Side-chain replacements in a minibinder against a Rhodobacterales CdiI immunity protein

The site on this CdiI immunity protein domain-containing protein from Rhodobacterales posed a problem of mixed chemistry. Aromatic and aliphatic side chains lay among acidic residues and arginines, across both helices and loops, so a binder had to cover nonpolar surface while accommodating the charges beside it.

The target sequence, possibly a single domain of the protein, was: MMVDLRTQAWLDDMFIYGGGNVYGPPQLKEEIDARGEWAERFRSNFDHVLAERELTASEYEDRTEISFDTDVEFYDYLAKLHHFLFSDGPMP

The starting design, a 74-residue helical minibinder, was: PSLFMKALFQALKDITEAFLAKAEAEGKNPKKVRELRNAIERIDMILASDDVNEKPDLLTFEKFTQSVAKIAAQ

Modelled complex:
Amino acid sequence: MMVDLRTQAWLDDMFIYGGGNVYGPPQLKEEIDARGEWAERFRSNFDHVLAERELTASEYEDRTEISFDTDVEFYDYLAKLHHFLFSDGPMP
Amino acid sequence: PSLFMKALFQALKDITEAFLAKAEAEGKNPKKVRELRNAIERIDMILASDDVNEKPDLLTFEKFTQSVAKIAAQ
Repeated sequence: MMVDLRTQAWLDDMFIYGGGNVYGPPQLKEEIDARGEWAERFRSNFDHVLAERELTASEYEDRTEISFDTDVEFYDYLAKLHHFLFSDGPMP
Repeated sequence: PSLFMKALFQALKDITEAFLAKAEAEGKNPKKVRELRNAIERIDMILASDDVNEKPDLLTFEKFTQSVAKIAAQ
């Protein structure tokens, strides 16, 4: 029900800088490529989200309006997004 | 965000609110209304932040402005 503070901070960043209604993954990557304290904090929080896997697809949809059929599909997407943003992976 | 960036985002918020009021009055495009409301919420989160680091910057403002314009044109 309630997510921890690091997960909440990551969700807020995804809503502000990564939401499909404003801009998508390439635009978020541009914000990250400027580097600095924000980008390091965002990556750290994203690593936390992936390590804990407490956040559900439903909770993500409630914040971002982006839907996934299952938590498995949600975390597969997040892993691909992480690769795109931080490891020169393909667009998710 | 800096005082300069807050002024820019406040102006964008005012413009976005005008687009929202028009879209609500027309009553024809609920997706447009929802997207305008979401844009206003994002701007409010930026305006409320005490974080003075590198974000938001002019690149962020340009992206938000383009996004609002695209939504308004729907």

All structures and outcomes were computed rather than measured, so every effect on binding is a prediction. Each round altered the best design so far, called the template, and was compared with it.

In round 1, the binder replacement R34→K gave a predicted gain. The arginine, in binder helix 2, had formed a salt bridge with target E65, and the lysine did the same. Both offer a positive charge to the carboxylate, and the contacts did not explain the preference for lysine. This variant became the template.

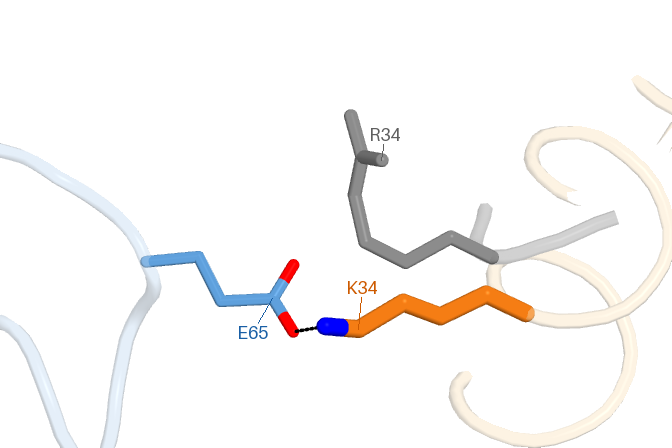
Binder R34→K beside target E65, with the old side chain in gray, the new one in orange and the target residue in blue. These views use one predicted model apiece and draw its polar contacts as dashes; the text follows the consensus of the predictions, so the two can differ.

Round 2 tried K34→H and produced a large predicted loss. Histidine lay against target E65 and hydrogen-bonded to it, but the salt bridge was gone. New contacts from binder E54 to target E37 and the W38 backbone did not compensate. Because histidine is shorter than lysine and mostly neutral, the result suggested that E65 was better served by a full positive charge. The template kept K34.

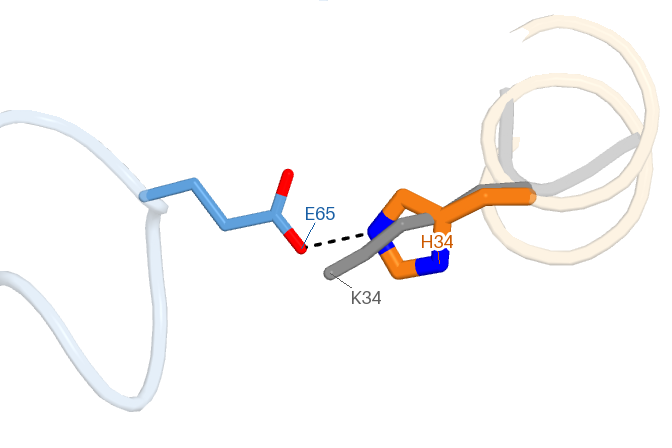
Binder K34→H, shown with target E65.

A predicted loss followed K63→T in round 3. From binder helix 3, the lysine had rested against target Y23 and Q27, hydrogen-bonded to the Q27 backbone and formed salt bridges with E30 and E31. Threonine retained only the Y23 contact, and binder S67 lost its hydrogen bonds to target N21. A short, neutral side chain apparently could not span the distance from the aromatic ring to the acids, and the replacement was dropped.

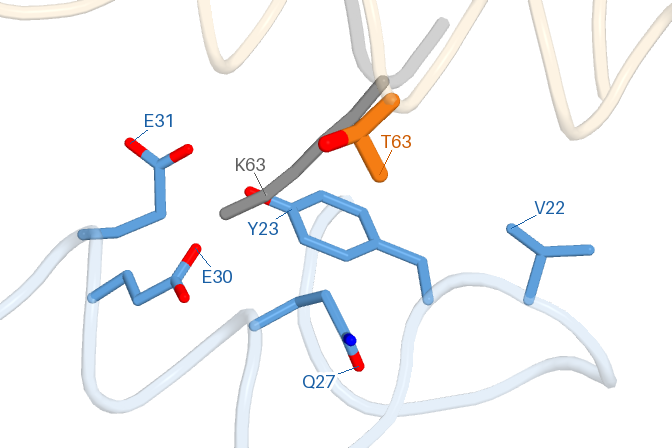
Binder K63→T with target V22, Y23, Q27, E30 and E31.

Round 4, K63→H, also ended in a predicted loss. Histidine contacted target Y23, Q27, E30 and E31 and hydrogen-bonded to all but Q27, yet it formed no salt bridge. Binder L59 gained contact with target E31, while binder S67 and K70 lost interactions with target N21. Extensive neutral contact thus seemed an inadequate substitute for the lysine's charge, and K63 stayed.

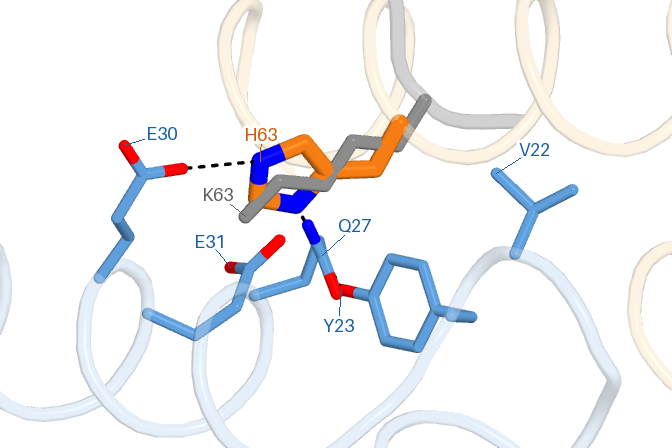
Binder K63→H among target V22, Y23, Q27, E30 and E31.

In round 5, R42→L caused a large predicted loss. The template's arginine, in helix 2, had lain against target F15 and I16 while donating a hydrogen bond to the F15 backbone. The variant could not be placed reliably on the target, so its contacts were unknown. Leucine's side chain is shorter and cannot donate that bond, which may have removed an anchor at the nonpolar patch. The template was unchanged.

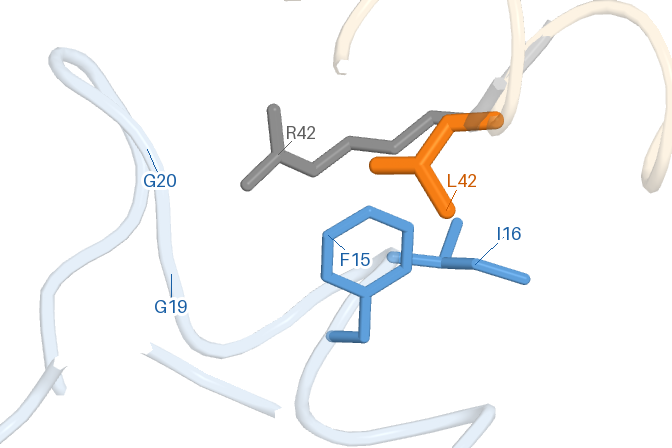
Binder R42→L, superimposed on the template's pose, with target F15, I16, G19 and G20.

Round 6 introduced K63→Q, and the predicted loss was large. Glutamine kept contact with target Y23 but gave up the lysine's interactions with Q27, E30 and E31, and binder S67 again lost its hydrogen bonds to target N21. This fitted a need for positive charge at binder position 63, although the contacts did not show why glutamine fared worse than threonine. Lysine was retained.

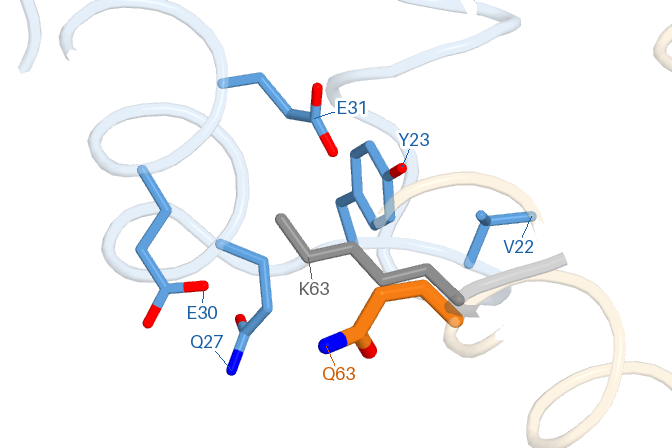
Binder K63→Q, drawn with target V22, Y23, Q27, E30 and E31.

The replacement I46→M in round 7 led to a predicted loss. Isoleucine, in binder helix 2, had packed against target I16, whereas methionine only grazed I16 and Y17. Binder F64 also lost contact with target I16, binder K55 lost its packing and salt bridge with target E31, and binder E54 came near the like charge of target E37. The branched, less flexible isoleucine probably supported the surrounding packing better, and it remained in the template.

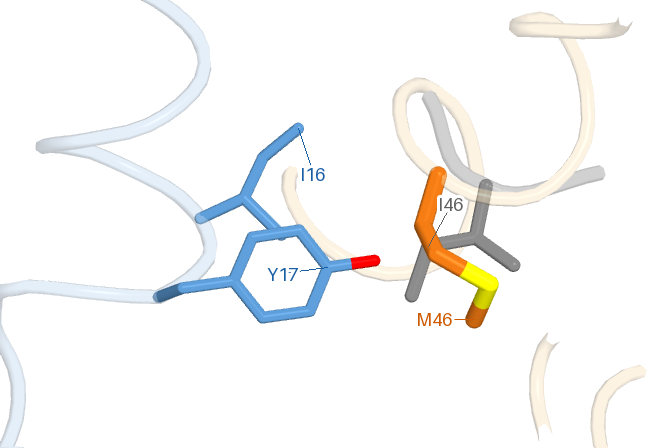
Binder I46→M next to target I16 and Y17.

Round 8 combined D57→G + K63→E and gave a large predicted loss. In binder helix 3, glycine removed an acid that had sat close to target E31, but it made no lasting contact of its own. Glutamate at binder position 63 lost the lysine's network and merely brushed target V22, while binder S67 and K70 lost contacts with target N21. Reversing the charge near target E30 and E31 was a likely cause, although the glycine's share could not be separated. Neither replacement was kept.

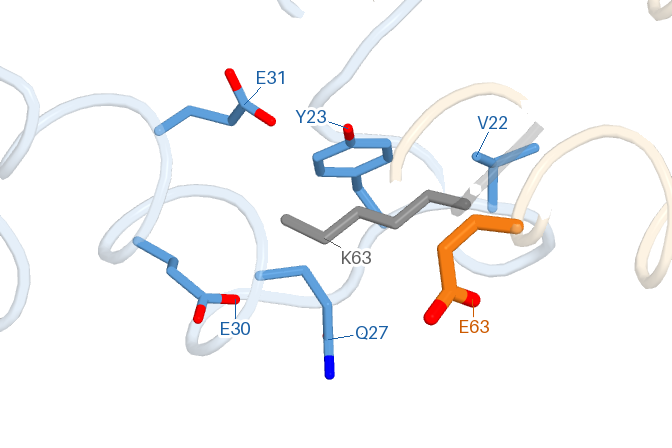
Binder K63→E with target V22, Y23, Q27, E30 and E31.

For R42→L + E54→H, in round 9, the result was a large predicted loss. Binder E54, in helix 3, had hydrogen-bonded through its backbone to target R35, and binder R42 had engaged target F15 and I16. No dependable binding arrangement emerged for the variant. Since R42→L alone had behaved the same way, the round showed only that histidine at position 54 did not rescue it. The pair was discarded.

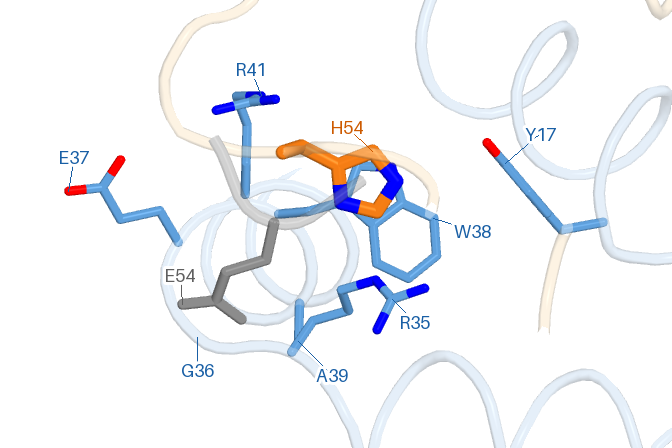
Binder E54→H, overlaid on the template's pose, with target Y17, R35, G36, E37, W38, A39 and R41.

Round 10 paired M45→W + I46→L, with a large predicted loss. In helix 2 of the template, M45 had nestled against target D12, F15 and I16, and its neighbor I46 against target I16. The variant's position on the target was too uncertain to assign new contacts. Tryptophan may have been too bulky, and leucine's different branching may have altered the fit, but their effects were not separable. Both original residues stayed.

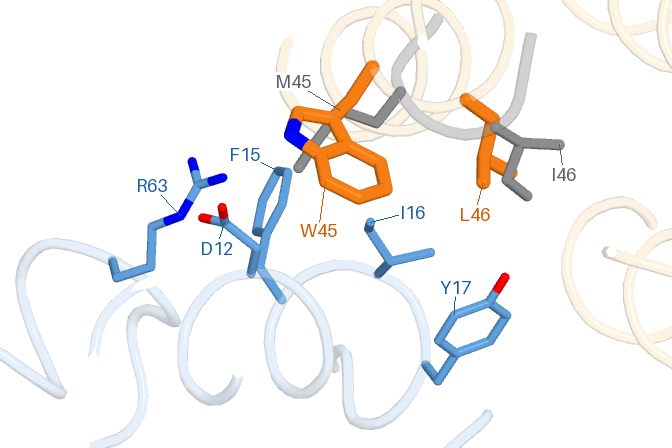
Binder M45→W + I46→L with target D12, F15, I16, Y17 and R63.

In round 11, M45→Y likewise brought a large predicted loss. With tyrosine in place of the methionine that had covered target D12, F15 and I16, the binder again had no well-defined placement. Together with the preceding round, this suggested that the surface suited a slender, flexible side chain better than a rigid aromatic ring. The template kept M45.

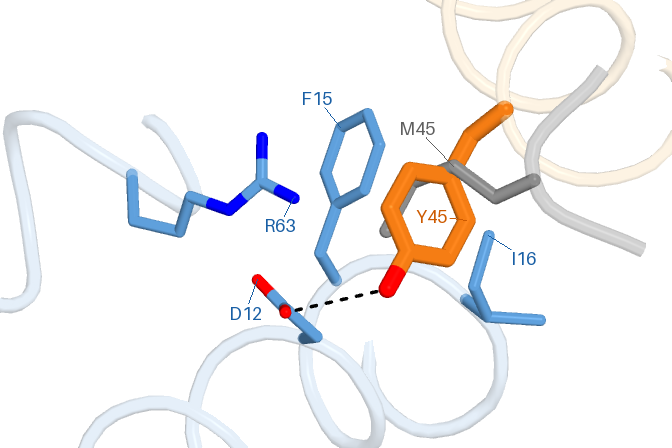
Binder M45→Y with target D12, F15, I16 and R63.

A large predicted loss came from K55→D + K63→H in round 12. Binder K55, in helix 3, had contacted target Y17, E31, R35 and W38, forming a salt bridge with E31 while lying near the positive charge of R35. Aspartate scarcely reached R35. Binder H63 made hydrogen bonds in place of salt bridges to target E30 and E31, and binder S67 lost its bonds to target N21. The pair fared worse than K63→H alone, suggesting that aspartate added a cost in this setting, and it was not adopted.

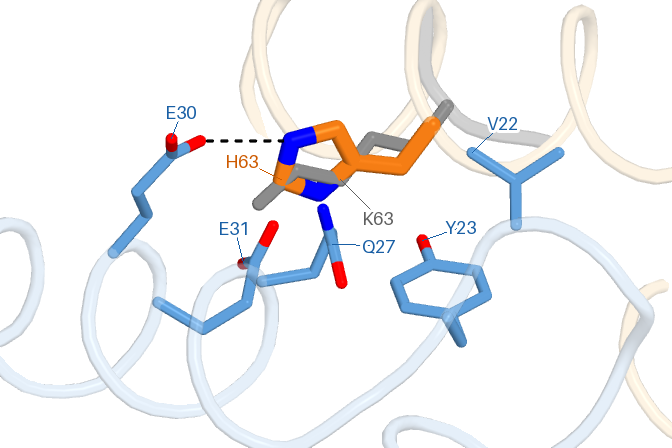
Binder K63→H, shown with target V22, Y23, Q27, E30 and E31.

Round 13 tested E41→M and returned a predicted loss. Methionine preserved this helix 2 position's contact with target F15 but could not replace the glutamate's salt bridge to target R63. Binder M45 gained contact with that arginine, and binder E54 with target G36 and the E37 backbone, without making up the difference. The charge pair appeared to be worth more than the added contacts, and E41 was retained.

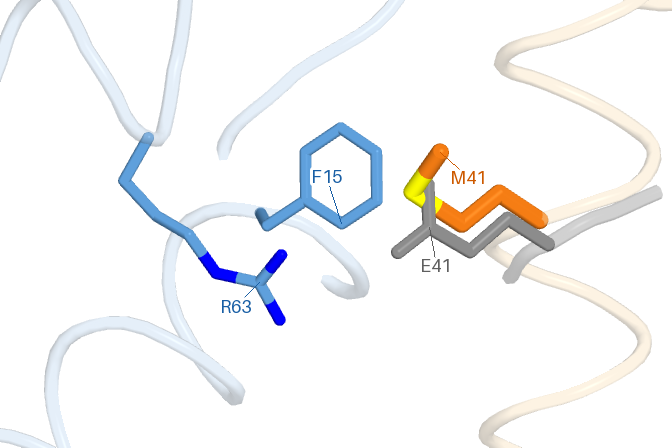
Binder E41→M beside target F15 and R63.

In round 14, K55→E + Q66→R yielded a predicted gain. Both positions lay in binder helix 3. Glutamate gave up the lysine's packing and its salt bridge to target E31, keeping only faint contact with target R35, but it also removed a positive charge from beside that arginine. Binder R66 settled against target V22, which the glutamine had hardly reached. Binder T60 gained contact with target E31, while binder K63 lost its bond to the target Q27 backbone and binder F64 its contact with target I16. Relief of repulsion or the added packing could have accounted for the gain, and neither replacement was tested alone. Both entered the template.

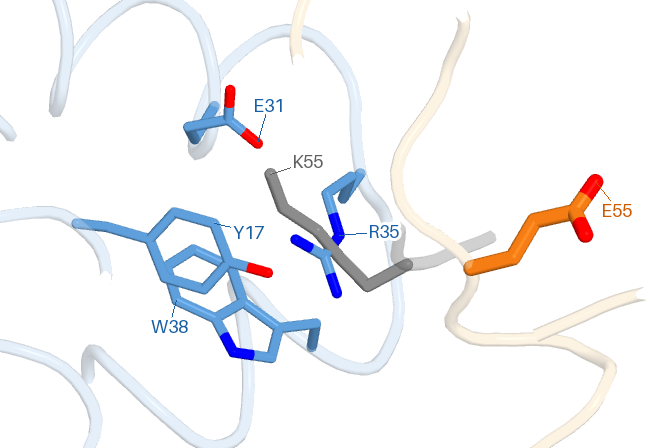
Binder K55→E with target Y17, E31, R35 and W38.

Round 15 made the replacement P56→G, for a predicted gain. Proline, near the start of binder helix 3, had only skimmed target Y17 and R35, whereas glycine formed a backbone hydrogen bond to R35. Around it, binder D57 gained a salt bridge to target R35, binder N53 a hydrogen bond to the target A34 backbone, and binder I46 a contact with target Y17. Packing was lost between binder T60 and target E31, and between binder K63 and R66 and target V22. Removing the proline ring plausibly let this segment fit more closely around target R35. The variant became the template.

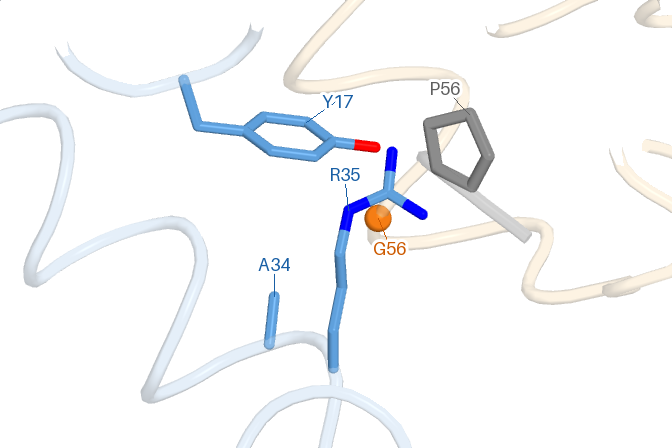
Binder P56→G near target Y17, A34 and R35.

With E41→D + L59→F, round 16 registered a large predicted loss. Aspartate in binder helix 2 still touched target F15 but lacked the salt bridge to target R63, presumably because it is one methylene shorter than glutamate. In helix 3, leucine had lain against target E30 and E31, whereas phenylalanine met only E30. Binder K70 also lost its hydrogen bond to the target N21 backbone. The missing salt bridge echoed round 13, but either replacement could have contributed, and neither was kept.

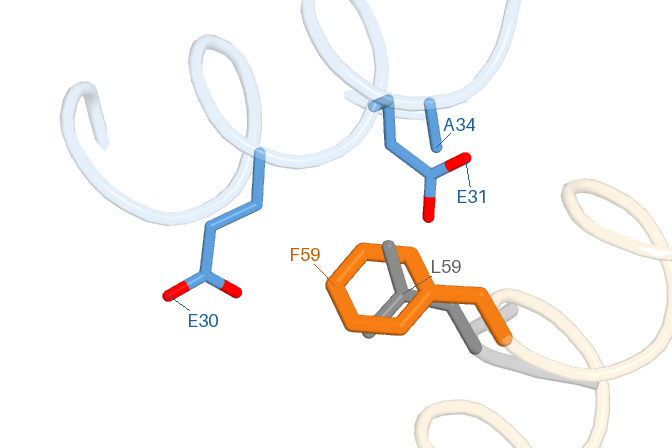
Binder L59→F with target E30, E31 and A34.

In round 17, L59→E resulted in a predicted loss. The leucine's packing against target E30 and E31 gave way to marginal contact with E30 and A34, and the hydrogen bond from binder K63 to the target Q27 backbone, which had returned in the template, was lost. Leucine probably fitted the nonpolar stems of the target glutamates, while a new carboxylate would have been repelled by their tips. The template kept L59.

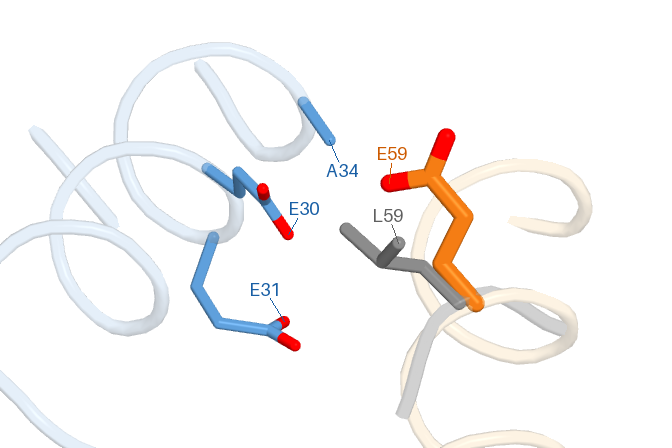
Binder L59→E beside target E30, E31 and A34.

The best design overall was the template from round 15, carrying R34→K + K55→E + P56→G + Q66→R. It showed a large predicted gain over the starting design, and its interface was modeled with confidence.

Its sequence was: PSLFMKALFQALKDITEAFLAKAEAEGKNPKKVKELRNAIERIDMILASDDVNEEGDLLTFEKFTRSVAKIAAQ

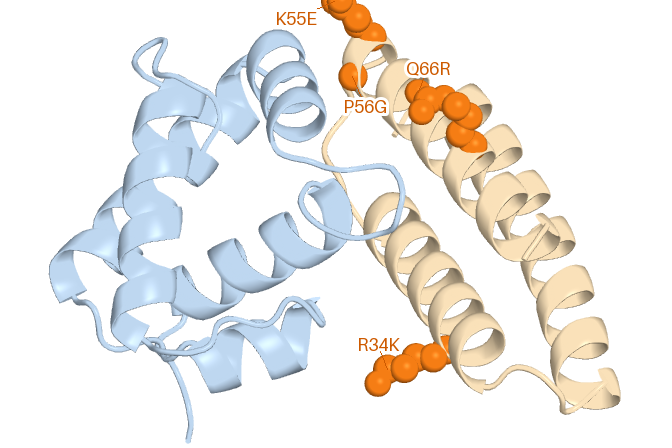
The final complex, with the target in pale blue, the binder in pale orange and the side chains that differ from the start as orange spheres.

Along binder helix 2, the predictions favored closely fitted packing flanked by charge pairs. Flexible M45 and branched I46 covered the patch formed by target F15, I16 and Y17, and binder R42 combined packing there with a hydrogen bond to the target backbone. Lysine was preferred at binder position 34, opposite target E65, and glutamate at position 41, long enough to reach target R63.

Along helix 3, the predictions favored a long, positive side chain at binder position 63 to pair with target E30 and E31, with leucine at 59 lying against the same acids. Target R35 was best accommodated by binder G56 with an acidic D57 beside it, while binder E55 and R66 were supported only as a pair. Binder T60, F64, S67 and K70 extended the interface over target Y17, Y23, V22 and N21, and binder loop residues D51 and N53 engaged target R41 and A34, although none of these was varied. The predictions argued against aromatic rings at binder position 45, methionine at 46, leucine at 42, an acid at 59, and any replacement that gave up the salt bridges at 34, 41 or 63, even when neutral contacts took their place.